The target is a response regulator receiver domain-containing protein from Mucilaginibacter.

Target sequence: MNLFIIDDDPFQHFIMEKMLTPHLTNPVDQVTHSDNADEILKFIEVNRSNADRLPDIIFLDLNMPIMNGWDFLERYKRIQQKITKLIPIYIISSSIDSRDISRLKKYTSVKDYVLKPVTRPALEKIFDTGAANAIQADLNDQ

Starting binder sequence: MKRFFPRLYGGSNPLQRLILKALDKVFDKLDNSGNYTEEQLQEIAKEAIKEVKKEHPDGKKELVKFGKSARKLIKQVLSIVKAIFKAEDLLENQ

Modelled complex:
């Protein structure tokens, strides 16, 4: 399973690396770390027909400078119908209010949100649901 | 997993790179027990910061450039280590 993490905070990437570092039950084969949402969008669009290069799950921070997570979601919404693979997006944030929750409902690719710090039970739930559903169950929503 | 971190360390500011180096040393000092009090984590972080300062004589200049003391560096290191242990449910005084 290939995971993309989009967050401008290098300490969040360090935390995720240490939490994912080697548990034999961890289904993650590869992690791509980025602090640049625009770069990730361009990568996904270029590789839109190559499922092996695309992530199985995206972890997205909402609060980033320049191009924030909301900007990512808007641009992703415009290209998602051209992507050969359904890619669930999980929002990872330090805080999320009711206004944010209502706004997230507008984006069908967003599956859930998780408050920082991310726990192992939360990751296990995401990995059991997201990977299986992205490959096998959610092809019908195209 | 560490194979995808070099870009982030290269993009971090000098203070953040010093803190990330101290974090690597903290994790090198931790054993598999995972049961550490906050006092034990503070001592490990202080030792790691001293080691980084010995290896990087310019570390004090970088801290002065950002107008912050070594205390801020220690607090940042402890905060991150505590968040990682809380995420793994390993801290003794939760």
């Amino acid at each position: 399973m290939n995971l993309f993490i989009i967050d401008d905070d290098p300490f969040q990437h360090f935390i995720m690396e240490k939490m994912l570092t080697p548990h034999l039950t961890n289904p993650v084969d590869q992690v791509t770390h980025s602090d640049n949402a625009d770069e990730i969008l361009k990568f996904i669009e270029v590789n839109r027909s190559n499922a092996d290069r695309l992530p199985d799950i995206i972890f997205l921070d909402l609060n980033m400078p320049i191009m924030n997570g909301w900007d990512f979601l808007e641009r992703y919404k415009r290209i998602q119908q051209k992507i050969t693979k359904l890619i669930p997006i999980y929002i990872i944030s330090s805080s999320i209010d009711s206004r944010d929750i209502s706004r997230l409902k507008k984006y069908t690719s967003v599956k859930d949100y998780v408050l920082k710090p991310v726990t192992r039970p939360a990751l296990e739930k995401i990995f059991d649901t997201g990977a299986a559903n992205a490959i096998q169950a959610d092809l019908n929503d195209q | 997993m560490k194979r995808f971190f070099p870009r982030l360390y290269g993009g971090s500011n000098p203070l953040q790179r010093l803190i990330l180096k101290a974090l690597d040393k903290v994790f090198d000092k931790l054993d598999n027990s995972g049961n550490y009090t906050e006092e034990q984590l503070q001592e490990i972080a202080k030792e790691a910061i001293k080691e980084v300062k010995k290896e990087h004589p310019d570390g004090k200049k970088e801290l002065v450039k950002f107008g912050k003391s070594a205390r801020k560096l220690i607090k940042q290191v402890l905060s991150i280590v505590k968040a990682i242990f809380k995420a793994e449910d390993l801290l003794e005084n939760q």

All structures and binding effects described here are computed predictions, and none has been measured.

Problem: Is predicted binding worse or better with the binder replacements Phe27 to Glu, Ile80 to Gln and Glu88 to Pro? On the target, Phe27 touches Phe14 and Lys18, Ile80 touches Phe11 and Ile15, and Glu88 grazes Arg120.

Solution: Worse, and the mutant cannot be placed reliably. Two hydrophobic contacts turn polar and a proline enters a helix; any of these could be responsible. The starting design remains the running best.

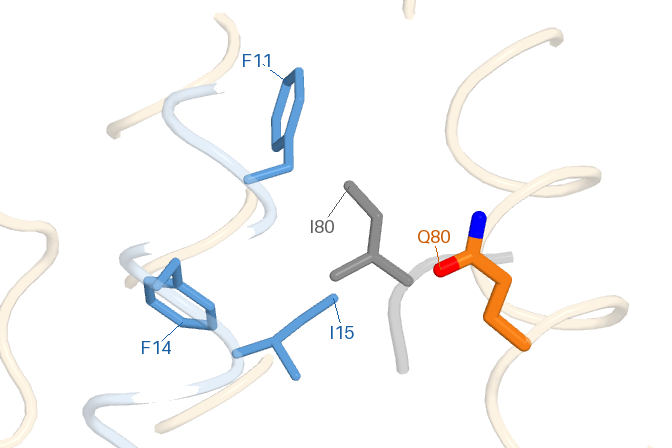
Ile80 to Gln, overlaid on the earlier pose, with the old side chain gray, the new one orange and target Phe11, Phe14 and Ile15 blue. Throughout, dashed lines are the polar contacts of just the one model drawn; some don't hold up in repeat predictions, and the text doesn't count them.

Problem: In which direction does Ala83 to Leu push predicted binding? This helical binder residue rests against the target's Pro117.

Solution: Nowhere; it stays about level, and Ala83 is kept. The binder shifts, but leucine still reaches only Pro117, so its extra bulk seems to add little.

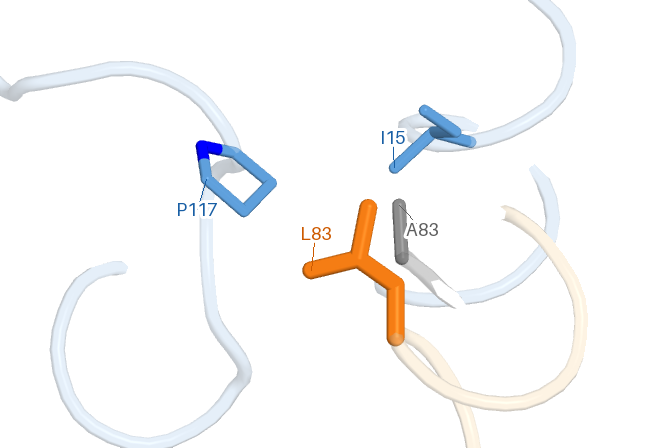
Ala83 to Leu beside target Ile15 and Pro117.

Problem: Assess whether the Phe5 to Leu mutant is likely to gain or lose affinity. Phe5, in a binder loop, lies against the target's His33.

Solution: Likely to lose affinity, so Phe5 stays. No dependable binding arrangement emerges. A flat aromatic ring may suit the histidine better than a branched chain does.

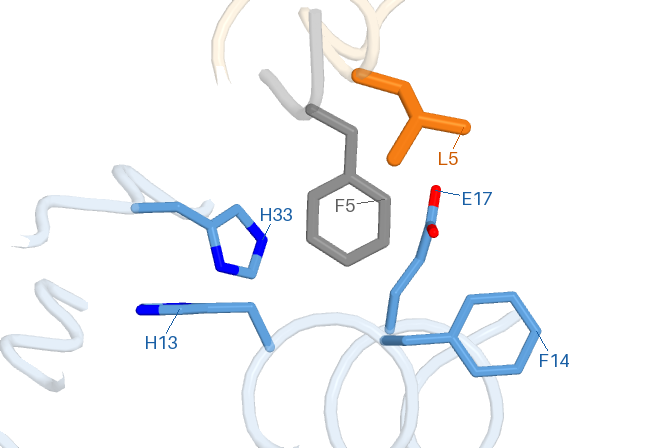
Phe5 to Leu, overlaid on the earlier pose, near target His13, Phe14 and His33.

Problem: Suppose Leu20 to Arg, Ala83 to Asp and Ile84 to Leu enter the binder. What happens to binding? Leu20 covers target Pro10, Phe11 and Phe14, Ala83 meets Pro117, and Ile84 meets Phe14, Ile15 and Lys18.

Solution: It would probably weaken, and the mutant is dropped. Its position on the target is uncertain. Burying two charges against nonpolar residues is a plausible cause, though no replacement is isolated.

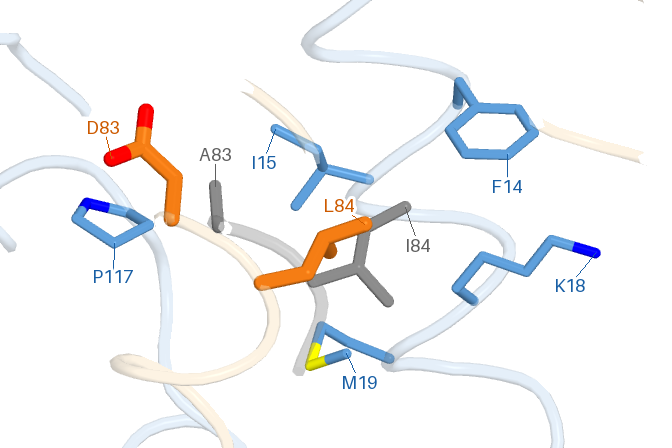
Ile84 to Leu and Ala83 to Asp near target Phe14, Ile15, Lys18 and Pro117.

Problem: Does Ala83 to Ile, at the binder's contact with target Pro117, help or hurt predicted binding?

Solution: It helps, and this becomes the running best. Ile83 keeps Pro117 and adds the target's Ile15, although binder Leu23 lets go of target Phe11. Branching close to the backbone probably fills this space better than leucine does.

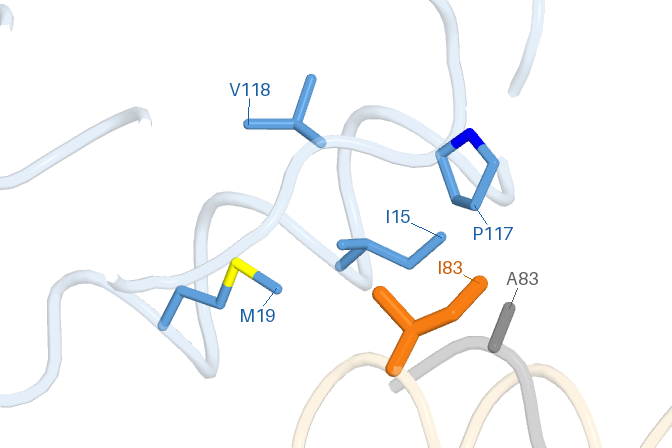
Ala83 to Ile beside target Ile15, Met19 and Pro117.

Problem: Is predicted binding worse or better with Ile19 to Val, where the binder's first helix touches target Phe11?

Solution: Neither, and the running best stands. Valine still reaches Phe11, suggesting that the lost carbon is dispensable. Binder Phe5 also picks up target Thr32.

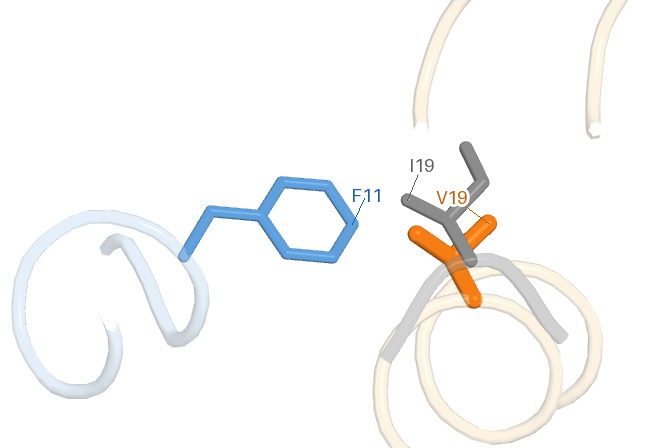
Ile19 to Val beside target Phe11.

Problem: In which direction do Leu23 to Lys, Phe27 to Leu and Ile84 to Gln push predicted binding? All three binder residues touch target Phe14; Phe27 and Ile84 also touch Lys18, and Ile84 reaches Ile15.

Solution: Sharply downward, with no trustworthy placement, so none is kept. Together they probably strip away much of the hydrophobic cover around Phe14.

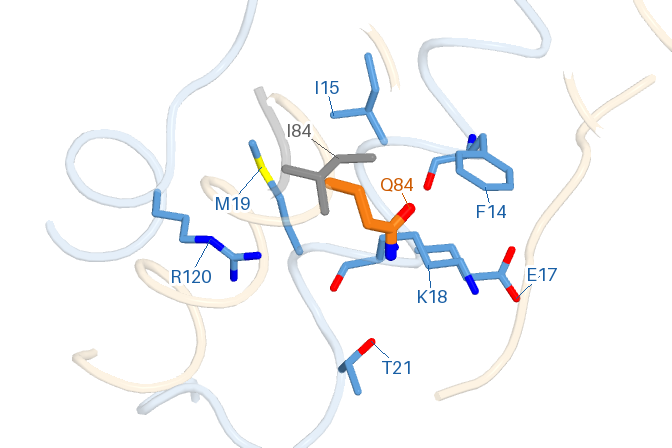
Ile84 to Gln, overlaid on the earlier pose, near target Phe14, Ile15 and Lys18.

Problem: Assess whether a binder with Phe5 to Glu, Leu20 to Ser and Leu23 to Ile is likely to gain or lose affinity. On the target, Phe5 meets His33, Leu20 meets Pro10, Phe11 and Phe14, and Leu23 meets Phe14.

Solution: Likely to lose a great deal, and it is discarded. Its docking is unresolved. Serine is probably too small and polar to stand in for leucine, but the other replacements may contribute.

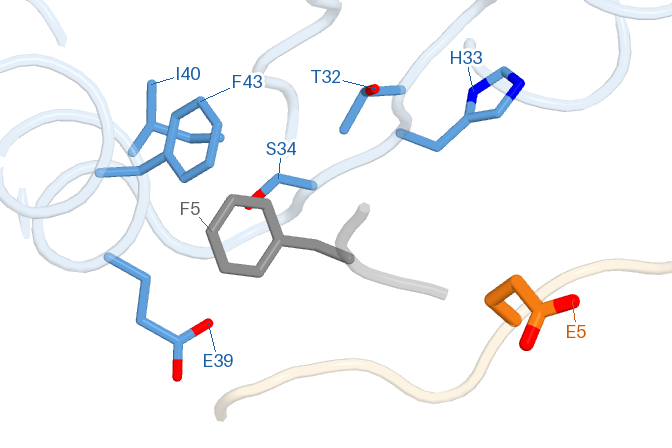
Phe5 to Glu, overlaid on the earlier pose, near target Thr32, His33 and Glu39.

Problem: Suppose the binder takes Leu23 to Ile, Asp24 to Val and Phe27 to Ser. What happens to binding? Leu23 touches target Phe14, Asp24 brushes it, and Phe27 lies against both Phe14 and Lys18.

Solution: It would probably weaken greatly, so the running best holds. No convincing complex forms. Losing the large ring at 27 may expose Phe14, although the blame cannot be divided.

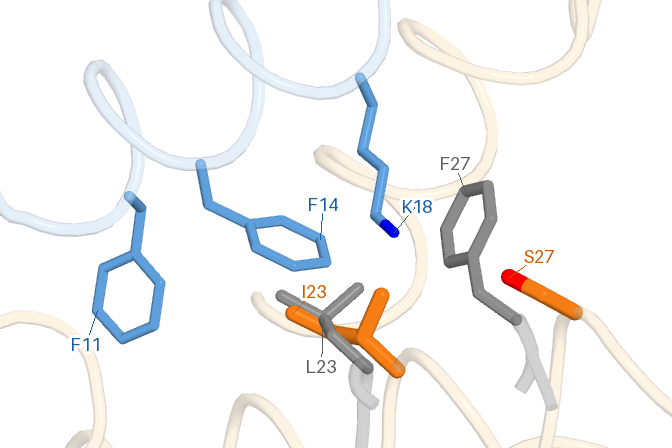
Leu23 to Ile and Phe27 to Ser near target Phe11, Phe14 and Lys18.

Problem: Do the binder replacements Phe4 to Leu, Leu23 to Ile and Ile84 to Thr help or hurt predicted binding? Phe4 touches target Thr32, Leu23 touches Phe14, and Ile84 touches Phe14, Ile15 and Lys18.

Solution: They hurt badly and are set aside, with the binding arrangement left in doubt. Threonine puts a hydroxyl into a greasy contact, which may be costly. Ile23 is also suspect, but never appears alone.

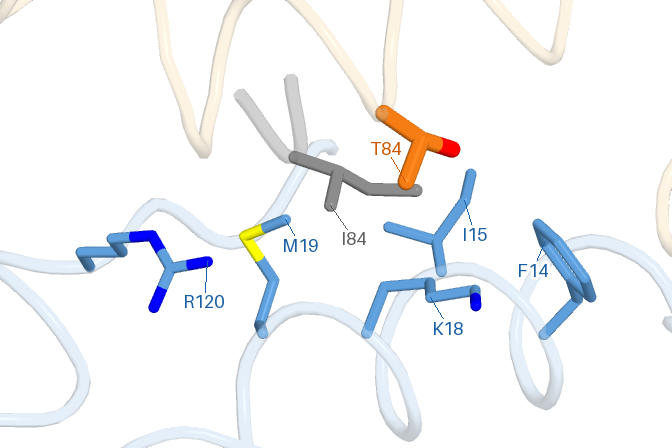
Ile84 to Thr near target Phe14, Ile15 and Lys18.

Problem: Is predicted binding worse or better with Lys2 to Met? This binder loop residue has no lasting contact with the target.

Solution: Neither, so Lys2 stays. Methionine reaches target Gln30, but such a peripheral contact apparently contributes little.

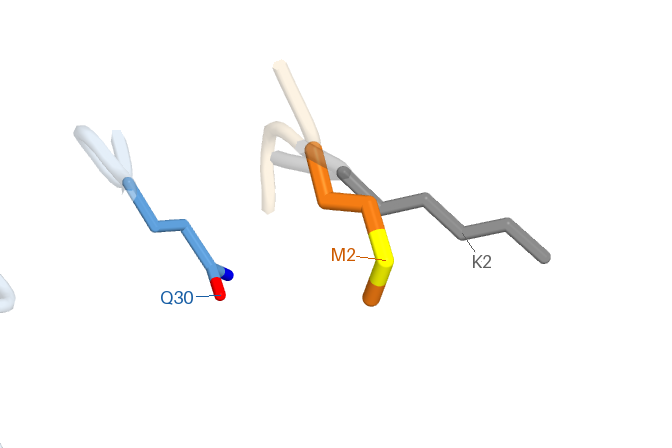
Lys2 to Met beside target Gln30.

Problem: In which direction do Lys2 to Leu, Val64 to Ile and Gln76 to Lys push predicted binding? Of these binder residues, only Gln76 reaches the target, just skimming Phe11.

Solution: Upward, and all three enter the running best. Lys76 now lies against Phe11, while Leu2 and Ile64 make no regular target contact. Lysine's long hydrocarbon stem may cover the ring, though indirect effects of the other two remain possible.

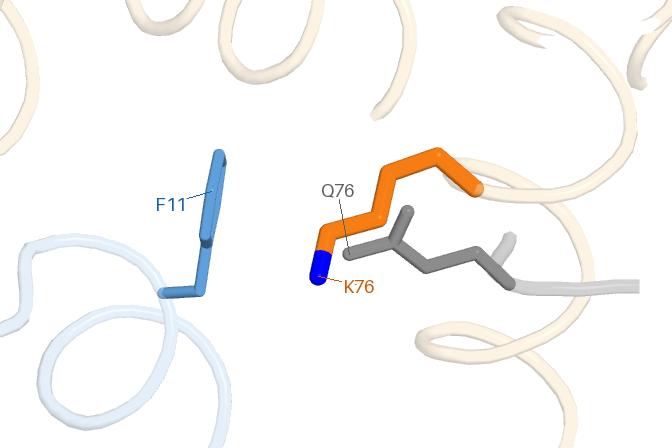
Gln76 to Lys beside target Phe11.

Problem: Assess whether a binder with Leu2 to Phe, Ile19 to Glu and Ile83 to Leu is likely to gain or lose affinity. Leu2 is clear of the target, Ile19 touches its Phe11, and Ile83 its Ile15 and Pro117.

Solution: Likely to lose affinity, so none is retained. Phe2 gains target Thr32 and Phe43, Glu19 stays against Phe11, and Leu83 adds Met19 and Thr119. Binder Leu23 regains Phe11 and Ile84 gains Met19, but Ile80 loses Phe11, and Ile84 loses Phe14 and Ile15. Those central losses, or the charge beside Phe11, may outweigh the gains.

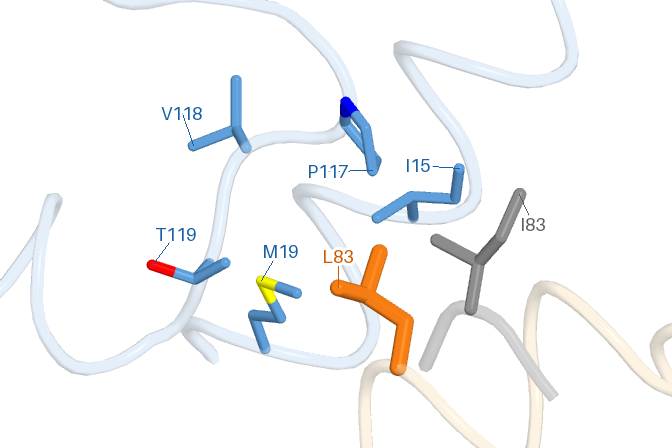
Ile83 to Leu among target Ile15, Met19, Pro117 and Thr119.

Problem: Suppose Leu23 to Thr alone enters the binder, at its contact with target Phe14. What happens to binding?

Solution: It would probably weaken greatly, so Leu23 stays. Threonine still touches Phe14, but the binder moves. Its Asp24 and Ile80 reach Phe14, and Asp24 forms a salt bridge with target Lys18, while Leu20 loses target Pro10 and Glu88 loses its salt bridge to target Arg120. A shorter, more polar side chain seems unable to hold the helix in place.

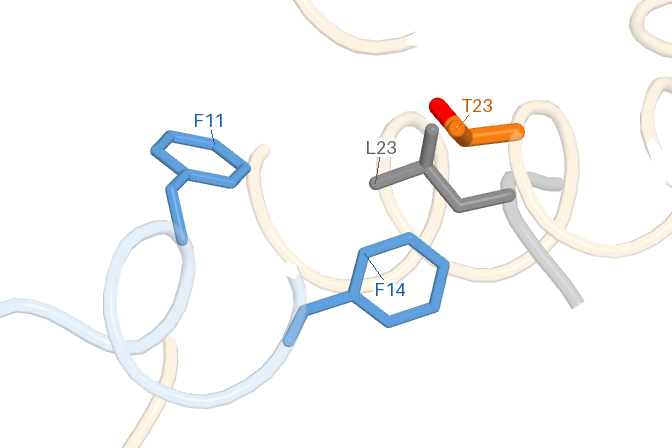
Leu23 to Thr beside target Phe11 and Phe14.

Problem: Do Leu2 to Phe, Arg3 to Tyr and Phe4 to Asn help or hurt predicted binding? In this binder loop, only Phe4 consistently touches the target, at Thr32.

Solution: Neither, and the running best is unchanged. Phe2 and Tyr3 meet target Phe43, Asn4 grazes Gln30, and binder Phe5 gains target Glu39. The loop appears to trade one set of contacts for a comparable one.

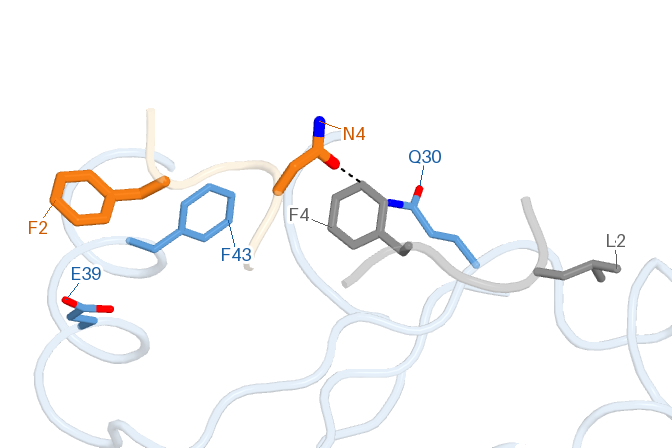
Phe4 to Asn and Leu2 to Phe near target Gln30, Glu39 and Phe43, with the old binder overlaid on the new pose.

Problem: Is predicted binding worse or better with the binder replacements Ile19 to Val, Lys53 to Leu and Ala87 to Gln? Ile19 touches target Phe11, Lys53 has no stable target contact, and Ala87 touches Met19 and Thr119.

Solution: Better, and all three join the running best. Val19 keeps Phe11, and Leu53 stays off the target. Gln87 contacts Thr119 and Arg120 and hydrogen-bonds to the Arg120 backbone. Binder Leu91 gains Thr119, while Glu88 loses its salt bridge to Arg120. Since Val19 alone changed little earlier, the hydrogen bond is a plausible source of the gain, though Leu53 could contribute.

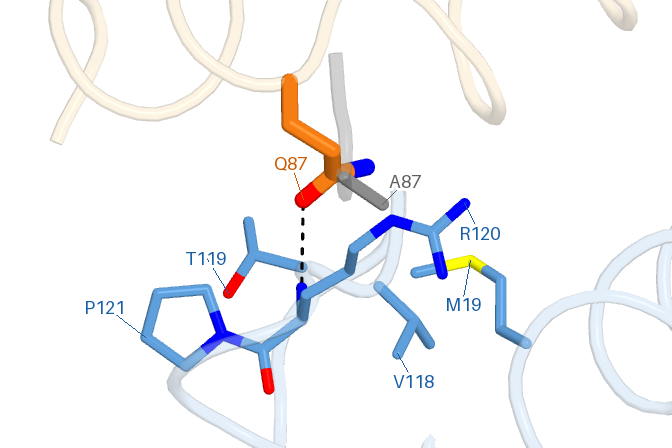
Ala87 to Gln near target Met19, Thr119 and Arg120.

Problem: In which direction do the binder replacements Leu20 to Thr, Ile84 to Ala and Gln87 to Ile push predicted binding? Leu20 covers target Pro10, Phe11 and Phe14, and Ile84 covers Phe14, Ile15 and Lys18. Gln87 touches Thr119 and Arg120, and both it and the Ile84 backbone hydrogen-bond to Arg120.

Solution: Steeply downward, with no reliable fit, so the mutant is dropped. Two central side chains shrink and glutamine's hydrogen-bonding group disappears, and the effects probably compound.

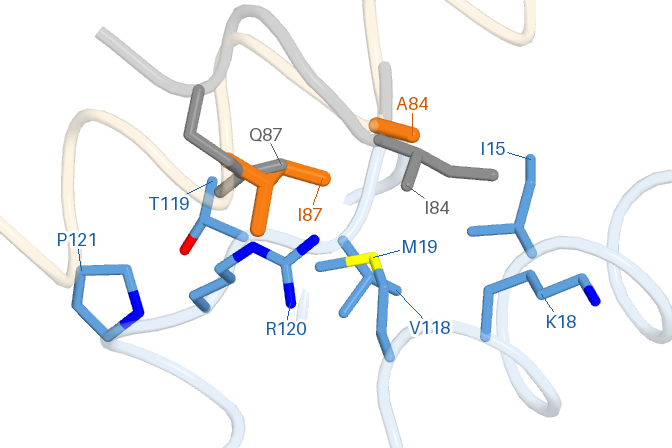
Gln87 to Ile and Ala-for-Ile84, overlaid on the earlier pose, near target Ile15, Lys18, Thr119 and Arg120.

The best design overall carries Lys2 to Leu, Ile19 to Val, Lys53 to Leu, Val64 to Ile, Gln76 to Lys, Ala83 to Ile and Ala87 to Gln. It is predicted to bind far better than the start, with a confidently modelled interface.

Final binder sequence: MLRFFPRLYGGSNPLQRLVLKALDKVFDKLDNSGNYTEEQLQEIAKEAIKEVLKEHPDGKKELIKFGKSARKLIKKVLSIVKIIFKQEDLLENQ

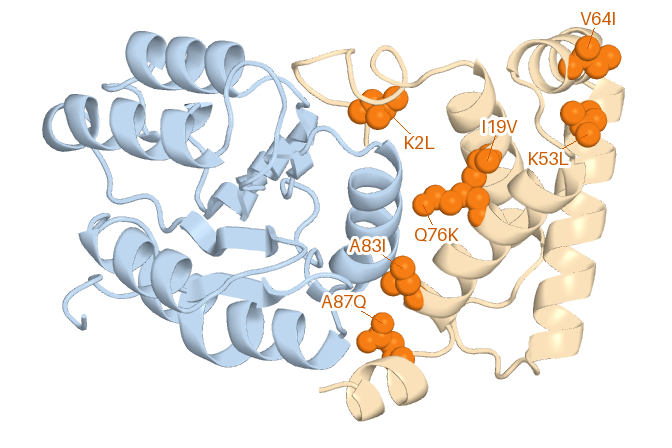
The final complex, with the target pale blue, the binder pale orange and side chains that differ from the start as orange spheres.

The predictions favor a binder that covers the target's Pro10, Phe11, Phe14 and Ile15 with sizeable hydrophobic side chains: Leu20, Leu23, Phe27, Ile80 and Ile84. Of these, only position 23 is changed alone, so the evidence for the rest comes from combined replacements. Isoleucine is preferred at binder position 83, between target Ile15 and Pro117, while position 19 accepts valine or isoleucine. At the rim, the favored mutants carry Lys76 against target Phe11 and Gln87 bonded to the backbone of target Arg120. The binder's opening loop tolerates variation at positions 2 to 4 but prefers phenylalanine to leucine at 5.

The predictions argue against shrinking the central side chains or making them polar or charged, and against trading contacts with target Phe11, Phe14 and Ile15 for new ones at the edge.